# Shaping a minibinder for a folate-binding domain

The surface covered by the starting binder took in an exposed loop of the target, part of a nearby strand and a pair of outlying aromatic side chains. It belonged to an aminomethyltransferase folate-binding domain-containing protein from a Geodermatophilaceae bacterium, and the sequence here may be just one domain of that protein.

The target: MPSLVDSSSLAKVLVRASPDLGDSMGVHFGLSTRDPSGALVVGYGYGEWLVLASPDSAGDVVHRFEGRPYDGLRSVIDVTHGYAVLRLTGTDAAELLSRLCPIDLSDEVTPTGAVFRSVVGGLSVGVIRDDEAGEPSYLLVVDRSYGQSLSDMLGDAGGEFALAYVRPPLPGM

The starting minibinder, 77 residues long: MPTRKVEATYLTADNPEPRTVVVEGELDEETGKISVEFSVDGDPDRVVRVVFNPKKGKISPPQTENGNVDPESVRLV

The predicted pose of the binder on its target:
């Protein structure tokens, strides 16, 4: 049974620099990996990285990436509130997602750690395969204004898979 | 070596005008997948490679160092 979790509270930091910063980070376009802090560093484009981290940690992430040795121009921007993030997890997650996405989601083509940007249900989405506890798992990054649309389309497609939709608890306000 | 004609539309970072190519892709008869490869603007050092599965209508991740293929443009001709 697949699950869909709204993970939009994740801190999101966009880093732009020359591609050779990727050599020092060990992360290039099409790949993602955890750094020592536990943040997911995503090779999101050529010269472009998205860092996904614990809620409310964007300031720490920005400070850390601005402090890295780097001889060149660099942009490090907290984009937490510009994007929605959904996590789709389960043995059937790839089949569900394949109903909406033209990309080959087989393990051979898109193993864990794979990153690509594609249409999903007609929306432009960043897709990151980041398996959890041995299960296929995808982070789906979309412009914040389209987060509900993406969630609704996945919910509709997920009905035949008995998709479990989970929202995080509201903040204590 | 069997081949199939594949049409694809792509663009590049330095020129976002969409361009269409028709190329002979190599067919893997065991999987039915077609390996598509072409040079950007005739430059042999700027090659785009994607793998197309026409039976399932799926393509490998379409963003490459040298150009981005529109995944919904890829078809047999």
């Amino acid at each position: 049974m697949p699950s869909l979790v709204d993970s939009s509270s994740l801190a999101k930091v966009l880093v732009r620099a020359s591609p050779d910063l990727g050599d020092s980070m060990g992360v290039h376009f099409g790949l993602s990996t955890r750094d020592p802090s536990g943040a997911l560093v995503v090779g999101y484009g050529y010269g472009e990285w998205l860092v996904l981290a614990s809620p409310d940690s964007a300031g720490d992430v920005v400070h850390r990436f601005e402090g890295r040795p780097y001889d060149g121009l660099r942009s490090v921007i907290d984009v937490t509130h510009g994007y929605a993030v959904l996590r789709l997890t389960g043995t059937d997650a790839a089949e569900l997602l394949s109903r909406l996405c033209p990309i080959d989601l087989s393990d051979e083509v898109t193993p864990t750690g794979a990153v690509f940007r594609s249409v999903v249900g007609g929306l432009s989405v960043g897709v990151i395969r980041d398996d959890e506890a041995g299960e296929p798992s995808y982070l789906l990054v979309v412009d914040r204004s389209y987060g509900q649309s993406l969630s609704d389309m996945l919910g509709d497609a997920g009905g035949e898979f008995a998709l479990a939709y989970v929202r995080p608890p509201l903040p204590g306000m | 070596m069997p081949t199939r004609k594949v049409e694809a539309t792509y663009l590049t970072a330095d020129n976002p005008e969409p361009r269409t190519v028709v190329v002979e892709g190599e067919l893997d008869e065991e999987t039915g997948k077609i390996s598509v490869e072409f040079s950007v603007d005739g430059d042999p050092d700027r090659v785009v490679r994607v793998v197309f599965n026409p039976k399932k209508g799926k393509i490998s991740p379409p963003q490459t160092e040298n150009g981005n293929v529109d995944p919904e443009s890829v078809r047999l001709v």

Every structure and outcome here came from prediction, not measurement, and real binding may differ.

At the outset, the binder's fifth strand ran along the target loop. Binder K58 hydrogen-bonded to the backbone of target S98 and C101, while binder I59 paired backbone to backbone with target P102 and D104. Binder P61 rested against target I103, T110 and F116, and binder K33 formed a salt bridge with target D104.

Each candidate was built on the current lead, initially this starting design, and compared with it. Substitutions and positions always refer to the binder.

## Candidate 1

The variant with I to A at position 59 and P to Q at position 62 was predicted to engage the target less strongly than the current lead did. Alanine kept the backbone bonds to target P102 and D104, which need no particular side chain. Glutamine, however, gave up the proline's contact with target I103, and binder Q63 lost its hold on target F29 and R117. Either substitution could have been responsible.

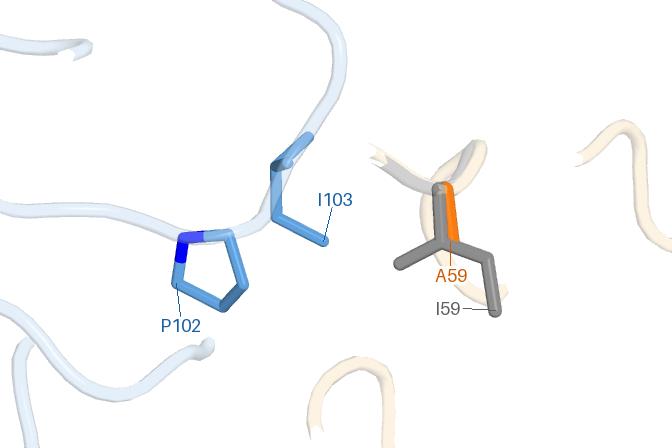
I to A at position 59 beside target P102 and I103, with the old side chain gray, the new one orange and target residues blue. The close-ups each come from a single predicted structure, whose polar contacts are dashed; the text goes by what most predictions agree on, which may be fewer bonds.

## Candidate 2

K to V at position 58 with I to V at position 59 was strongly detrimental to predicted binding. No reliable placement on the target emerged. Valine's side chain cannot make the hydrogen bonds that lysine offered to target S98 and C101, a plausible cause, although position 59 had changed too.

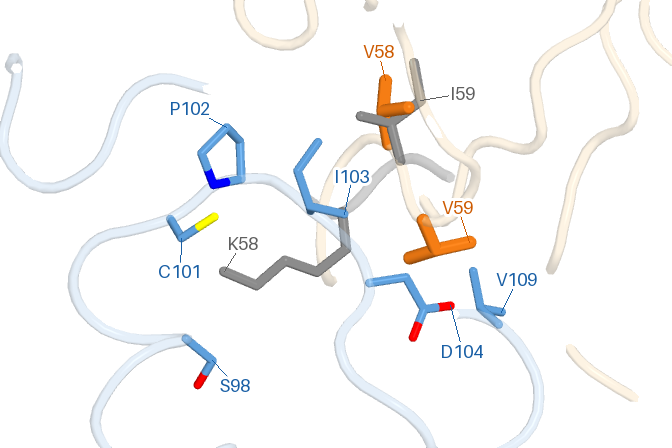
Valines at positions 58 and 59, laid onto the earlier pose near target S98 and C101 through D104.

## Candidate 3

The binder bearing S to D at position 60 and D to F at position 70 was expected to stick better than the current lead, and replaced it. Aspartate 70 had made no steady contact, whereas phenylalanine lay against target R117, S118 and S124. The serine had only grazed the target, and its replacement brought a negative charge near target D104. The ring therefore seemed the likelier benefit, though neither substitution was tried alone.

The binder also shifted: its K56 took over the salt bridge to target D104 from its K33, and its L11 reached target V119. Binder P62 and Q63 lost contact with target I103 and F29, respectively.

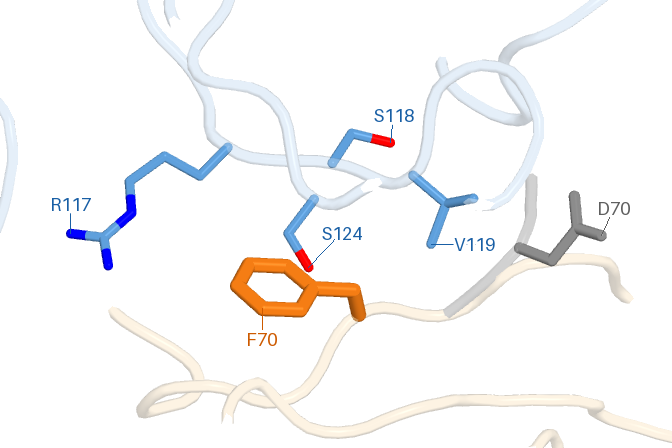
D to F at position 70 beside target R117, S118, V119 and S124, with the old binder laid onto the new pose.

## Candidate 4

I to D at position 59 and F to N at position 70, when placed in the current lead, shifted predicted binding sharply for the worse. The complex could not be modelled with confidence. In the lead, isoleucine leaned on target P102 and I103, so this pair removed nonpolar packing from both the target's loop and its strand.

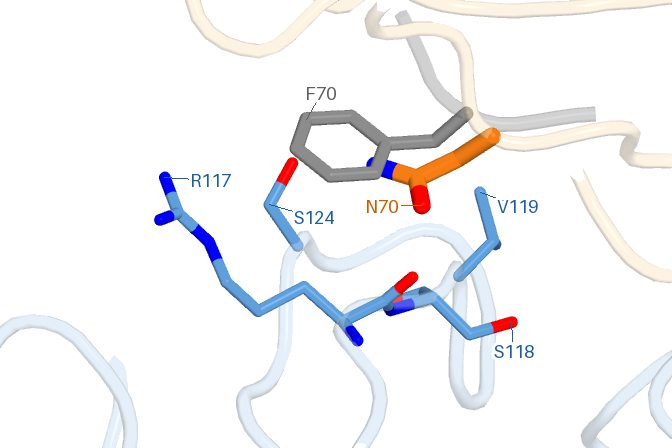
F to N at position 70, laid onto the earlier pose beside target R117, S118, V119 and S124.

## Candidate 5

In our screen, K to Y at position 58 with I to E at position 59 was predicted to weaken binding greatly. No dependable pose appeared. Tyrosine lacks the flexible, positive tip that suited the backbone oxygens of target S98 and C101, and glutamate would have put charge against nonpolar P102 and I103.

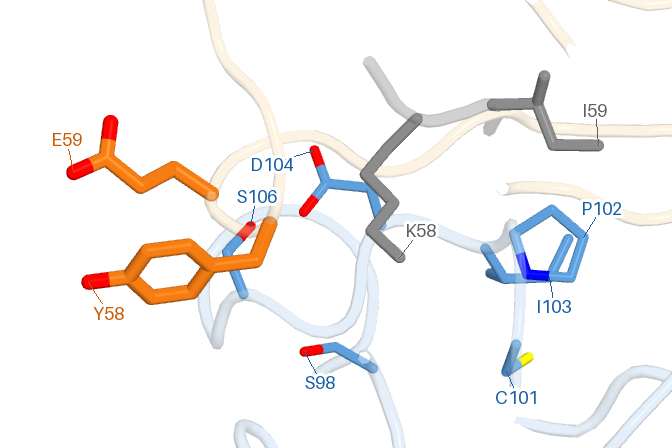
Tyrosine at position 58 and glutamate at position 59, laid onto the earlier pose near target S98, C101 through D104, and S106.

## Candidate 6

With K to F at position 58 and F to D at position 70, predicted affinity came out far behind the current lead's. The binder's placement was again uncertain. Lysine's hydrogen bonding to the target loop was removed along with the ring beside target R117, so their costs could not be separated.

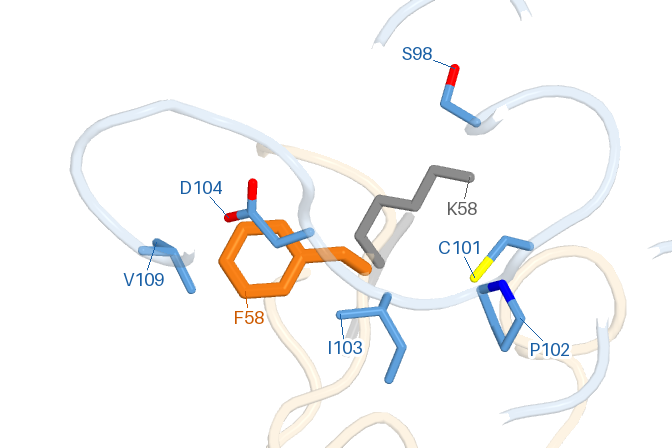
K to F at position 58, laid onto the earlier pose near target S98, C101 through D104, and V109.

## Candidate 7

The variant with K to L at position 58 and P to N at position 61 was predicted to engage the target far less strongly than the current lead did. It found no convincing pose. Leucine could mimic lysine's hydrocarbon stem but not its amino group, while polar asparagine seemed a poor substitute for proline against target I103, V109, T110 and F116.

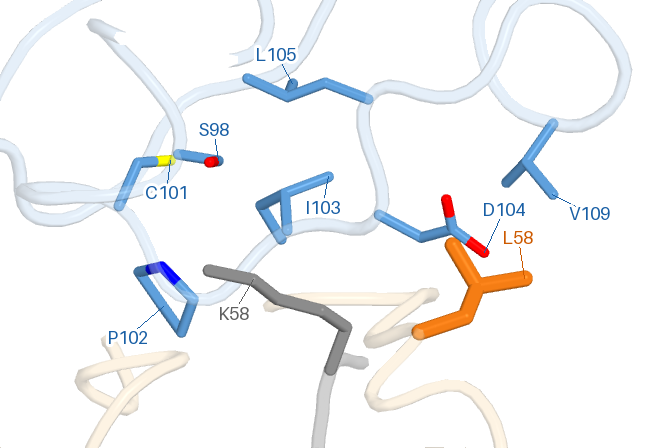
K to L at position 58, laid onto the earlier pose near target S98, C101 through L105, and V109.

## Candidate 8

L to I at position 11 with E to R at position 72 was roughly neutral for predicted binding, and the lead stayed. Isoleucine met target V119 as leucine had. Arginine only brushed target P102 and V119, where glutamate had rested against V119, suggesting that this contact mattered little.

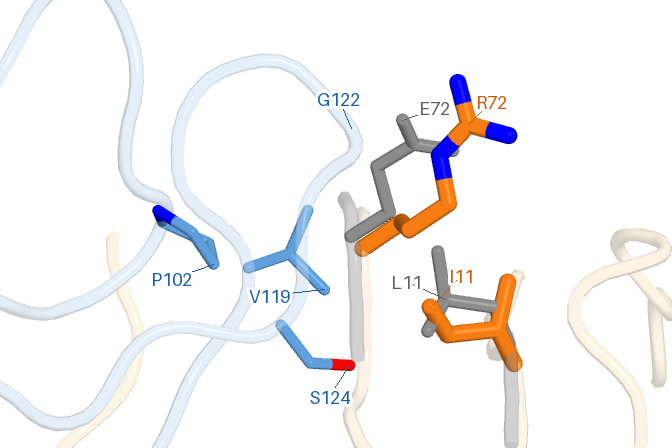
L to I at position 11 and E to R at position 72, with target P102, V119, G122 and S124.

## Candidate 9

The binder bearing K to E at position 56 and E to K at position 72 was expected to stick far worse than the current lead. Lysine 56 had formed a salt bridge with target D104 and a hydrogen bond with S106; glutamate instead set like charges together. Position 72 loosened from target V119, and binder K58 lost contact with target I103. Since a positive residue at 72 had just been tolerated, the reversal at 56 was the likelier cause.

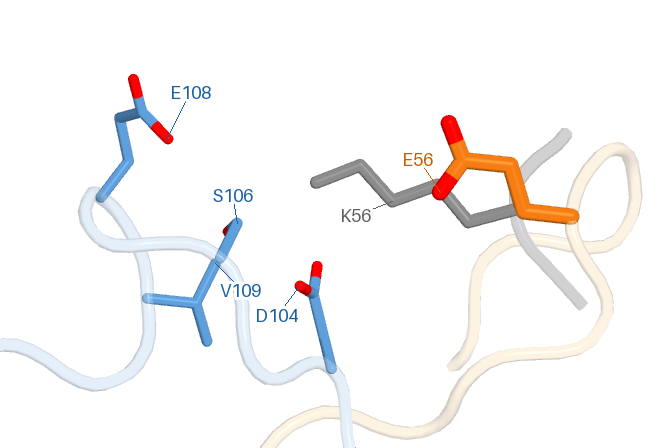
K to E at position 56, with target D104, S106, E108 and V109.

## Candidate 10

F to N at position 70 and P to G at position 71 shifted predicted binding unfavorably. Asparagine still touched target R117 and S118 and hydrogen-bonded to S124. Glycine, like proline, made only glancing contact, and binder E72 slipped off target V119. The new bond apparently did not repay the loss of the broad ring, of proline's rigidity, or of both.

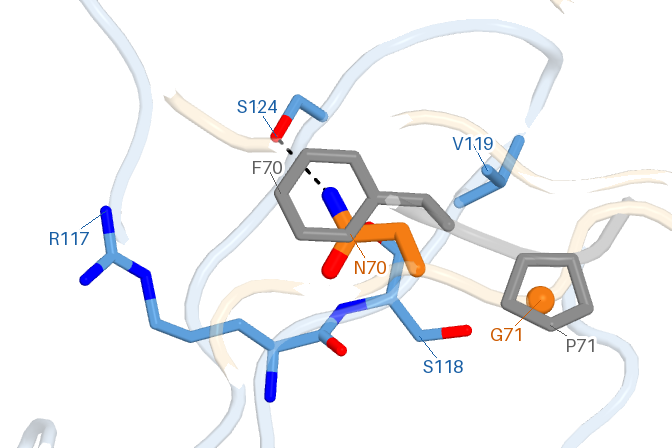
F to N at position 70 and P to G at position 71, with target R117, S118, V119 and S124.

## Candidate 11

V to P at position 47 with N to K at position 66 was predicted to strengthen binding, and this candidate became the current lead. Position 47 made no steady contact before or after. Lysine lay against target Y46, which asparagine had not steadily reached; a long side chain can rest well along an aromatic ring. Binder D60 and F70 also gained contacts with target V109 and V125, respectively, and binder P71 formed a backbone hydrogen bond to target S118. An indirect contribution from the new proline remained possible.

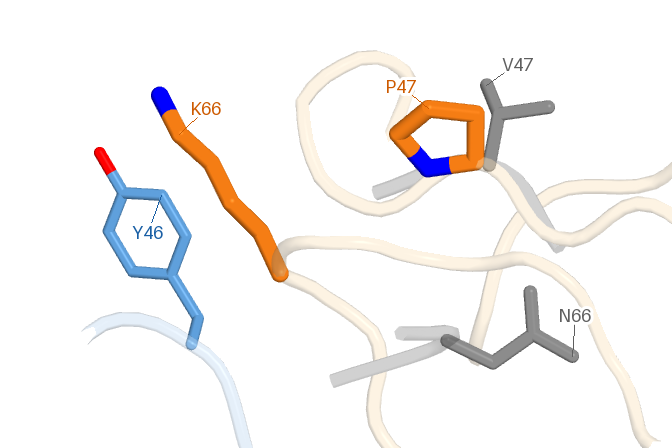
N to K at position 66 and V to P at position 47, with target Y46 and the old binder laid onto the new pose.

## Candidate 12

With L to M at position 11 and K to R at position 58, predicted affinity came out about even, and the lead was kept. Methionine preserved the contact with target V119. Arginine retained the hydrogen bonds to target S98 and C101, trading contact with P102 for contact with S98. Binder P61 reached target V109, while binder P71 lost its bond to target S118. Set beside the earlier replacements at 58, this suggested a preference for a long, positive hydrogen-bond donor.

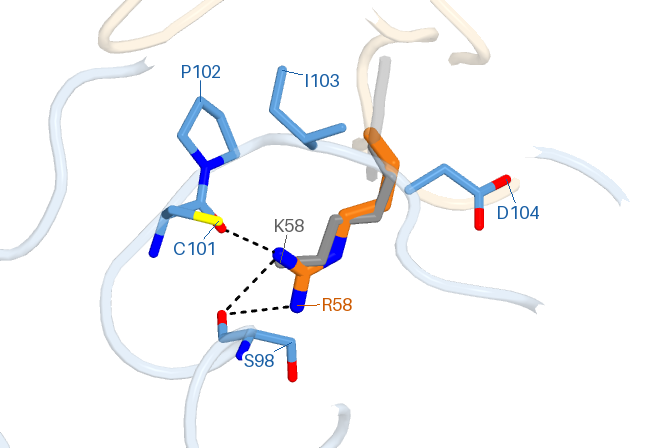
K to R at position 58, with target S98 and C101 through D104.

## Candidate 13

The variant with P to F at position 61 and V to A at position 69 was predicted to engage the target less strongly than the current lead did. Phenylalanine kept contact with target T110 and F116 but lost I103, perhaps fitting less neatly than compact proline. Position 69 skimmed target R117 either way. Binder N68 gained contacts with target G45 and Y46, but binder K56 and E65 lost their packing against target D104 and Y46, respectively.

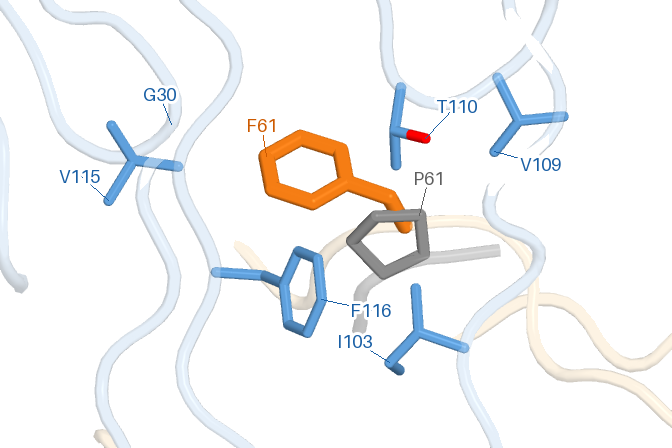
P to F at position 61, with target G30, I103, V109, T110, V115 and F116.

## Candidate 14

I to E at position 59 with V to I at position 69 was strongly detrimental to predicted binding. No trustworthy complex emerged. The change at 69 was conservative and peripheral, so suspicion fell on placing an acid against target P102 and I103, in line with the earlier acids at 59.

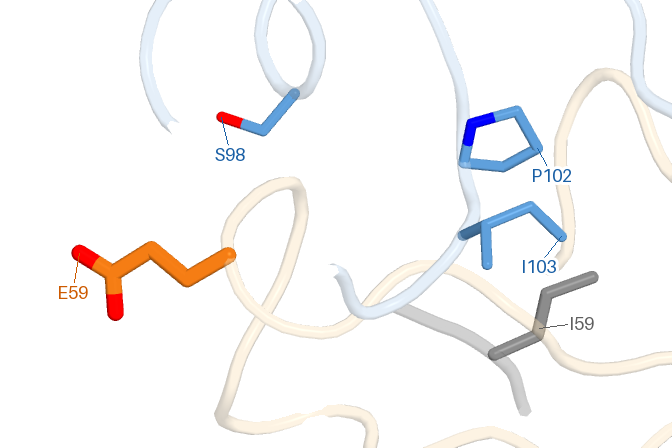
I to E at position 59, laid onto the earlier pose near target S98, P102 and I103.

## Candidate 15

The binder bearing V to I at position 50 and E to G at position 65 was expected to stick better than the current lead, and took its place. Neither residue at 50 made steady contact with the target, and glycine scarcely reached target Y46, against which glutamate had rested. The contacts did not explain the gain.

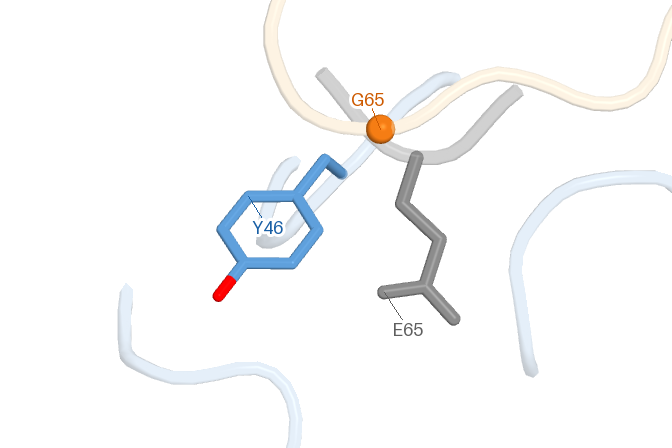
E to G at position 65, beside target Y46.

## Candidate 16

I to P at position 59 and D to Y at position 60 shifted predicted binding sharply for the worse. The binder could not be placed reliably. Proline lacks a backbone NH, so it probably disrupted the pairing with target P102 and D104. Tyrosine removed an acid from beside D104 but added bulk near target V109, and its own effect remained unknown.

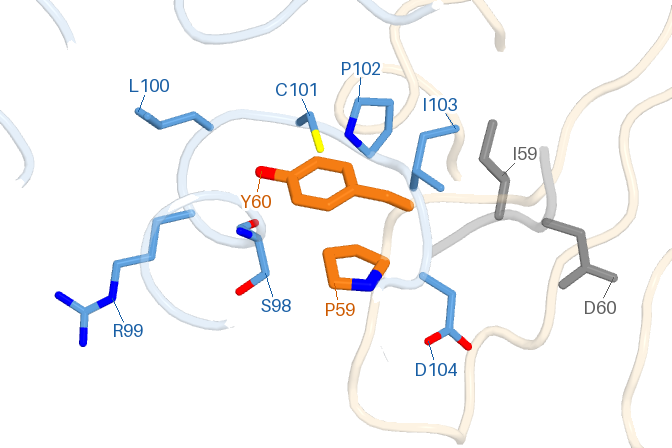
Proline at position 59 and tyrosine at position 60, laid onto the earlier pose near target S98 through D104.

## Candidate 17

In our screen, P to N at position 61 with N to Q at position 68 was predicted to weaken binding greatly. No credible pose resulted. Proline had nestled against target I103, T110 and F116, and asparagine 68 against target R117. Asparagine at 61 had accompanied such a collapse before, pointing to the loss of the rigid, nonpolar proline, though it was never changed alone.

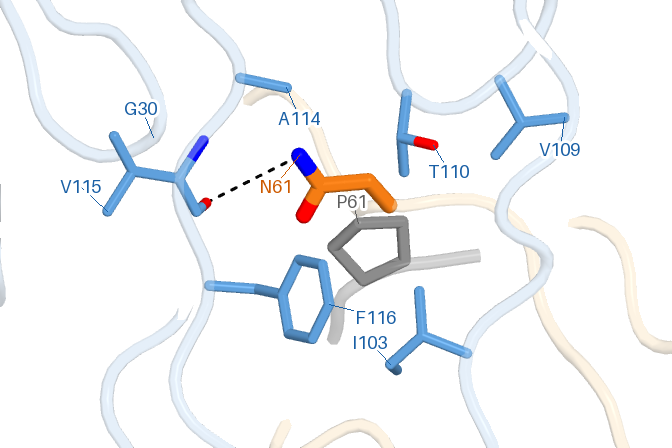
P to N at position 61, laid onto the earlier pose near target G30, I103, V109, T110 and A114 through F116.

## What the target wanted

The best design was candidate 15: MPTRKVEATYLTADNPEPRTVVVEGELDEETGKISVEFSVDGDPDRPVRIVFNPKKGKIDPPQTGKGNVFPESVRLV

It carried P47, I50, D60, G65, K66 and F70 forward from candidates 3, 11 and 15. Its predicted binding was far better than the starting design's, and its interface was modelled with confidence.

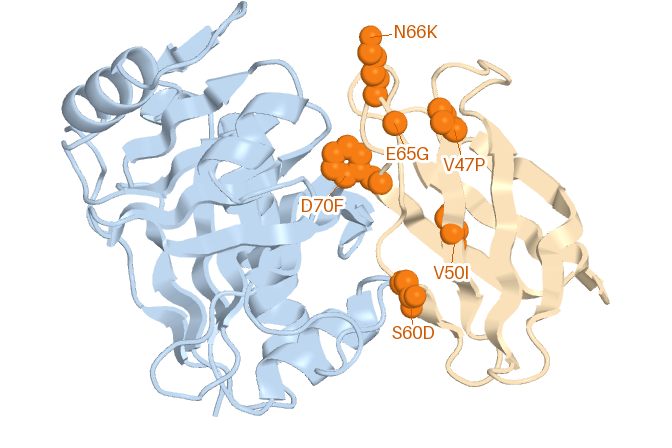
The whole final complex, with the target pale blue, the binder pale orange and side chains that differ from the start as orange spheres.

Substitutions came in pairs, so preferences at single positions remained inferences. Along the target loop, the predictions favored lysine at binder position 56 facing D104, and lysine or arginine at 58 to bond with the backbone of S98 and C101. They favored isoleucine at 59, with its backbone free to pair and its side chain against P102 and I103, and proline at 61 against I103, T110 and F116.

Across the target's strands, they favored phenylalanine at 70, covering R117, S118, S124 and V125, followed by proline at 71. Lysine at 66 appeared to suit target Y46. Position 11 accepted leucine, isoleucine or methionine beside target V119, and position 72 tolerated either charge.

The predictions argued against acids at 56 or 59, proline at 59, aliphatic or aromatic replacements at 58, asparagine or a bulky ring at 61, and small polar residues at 70.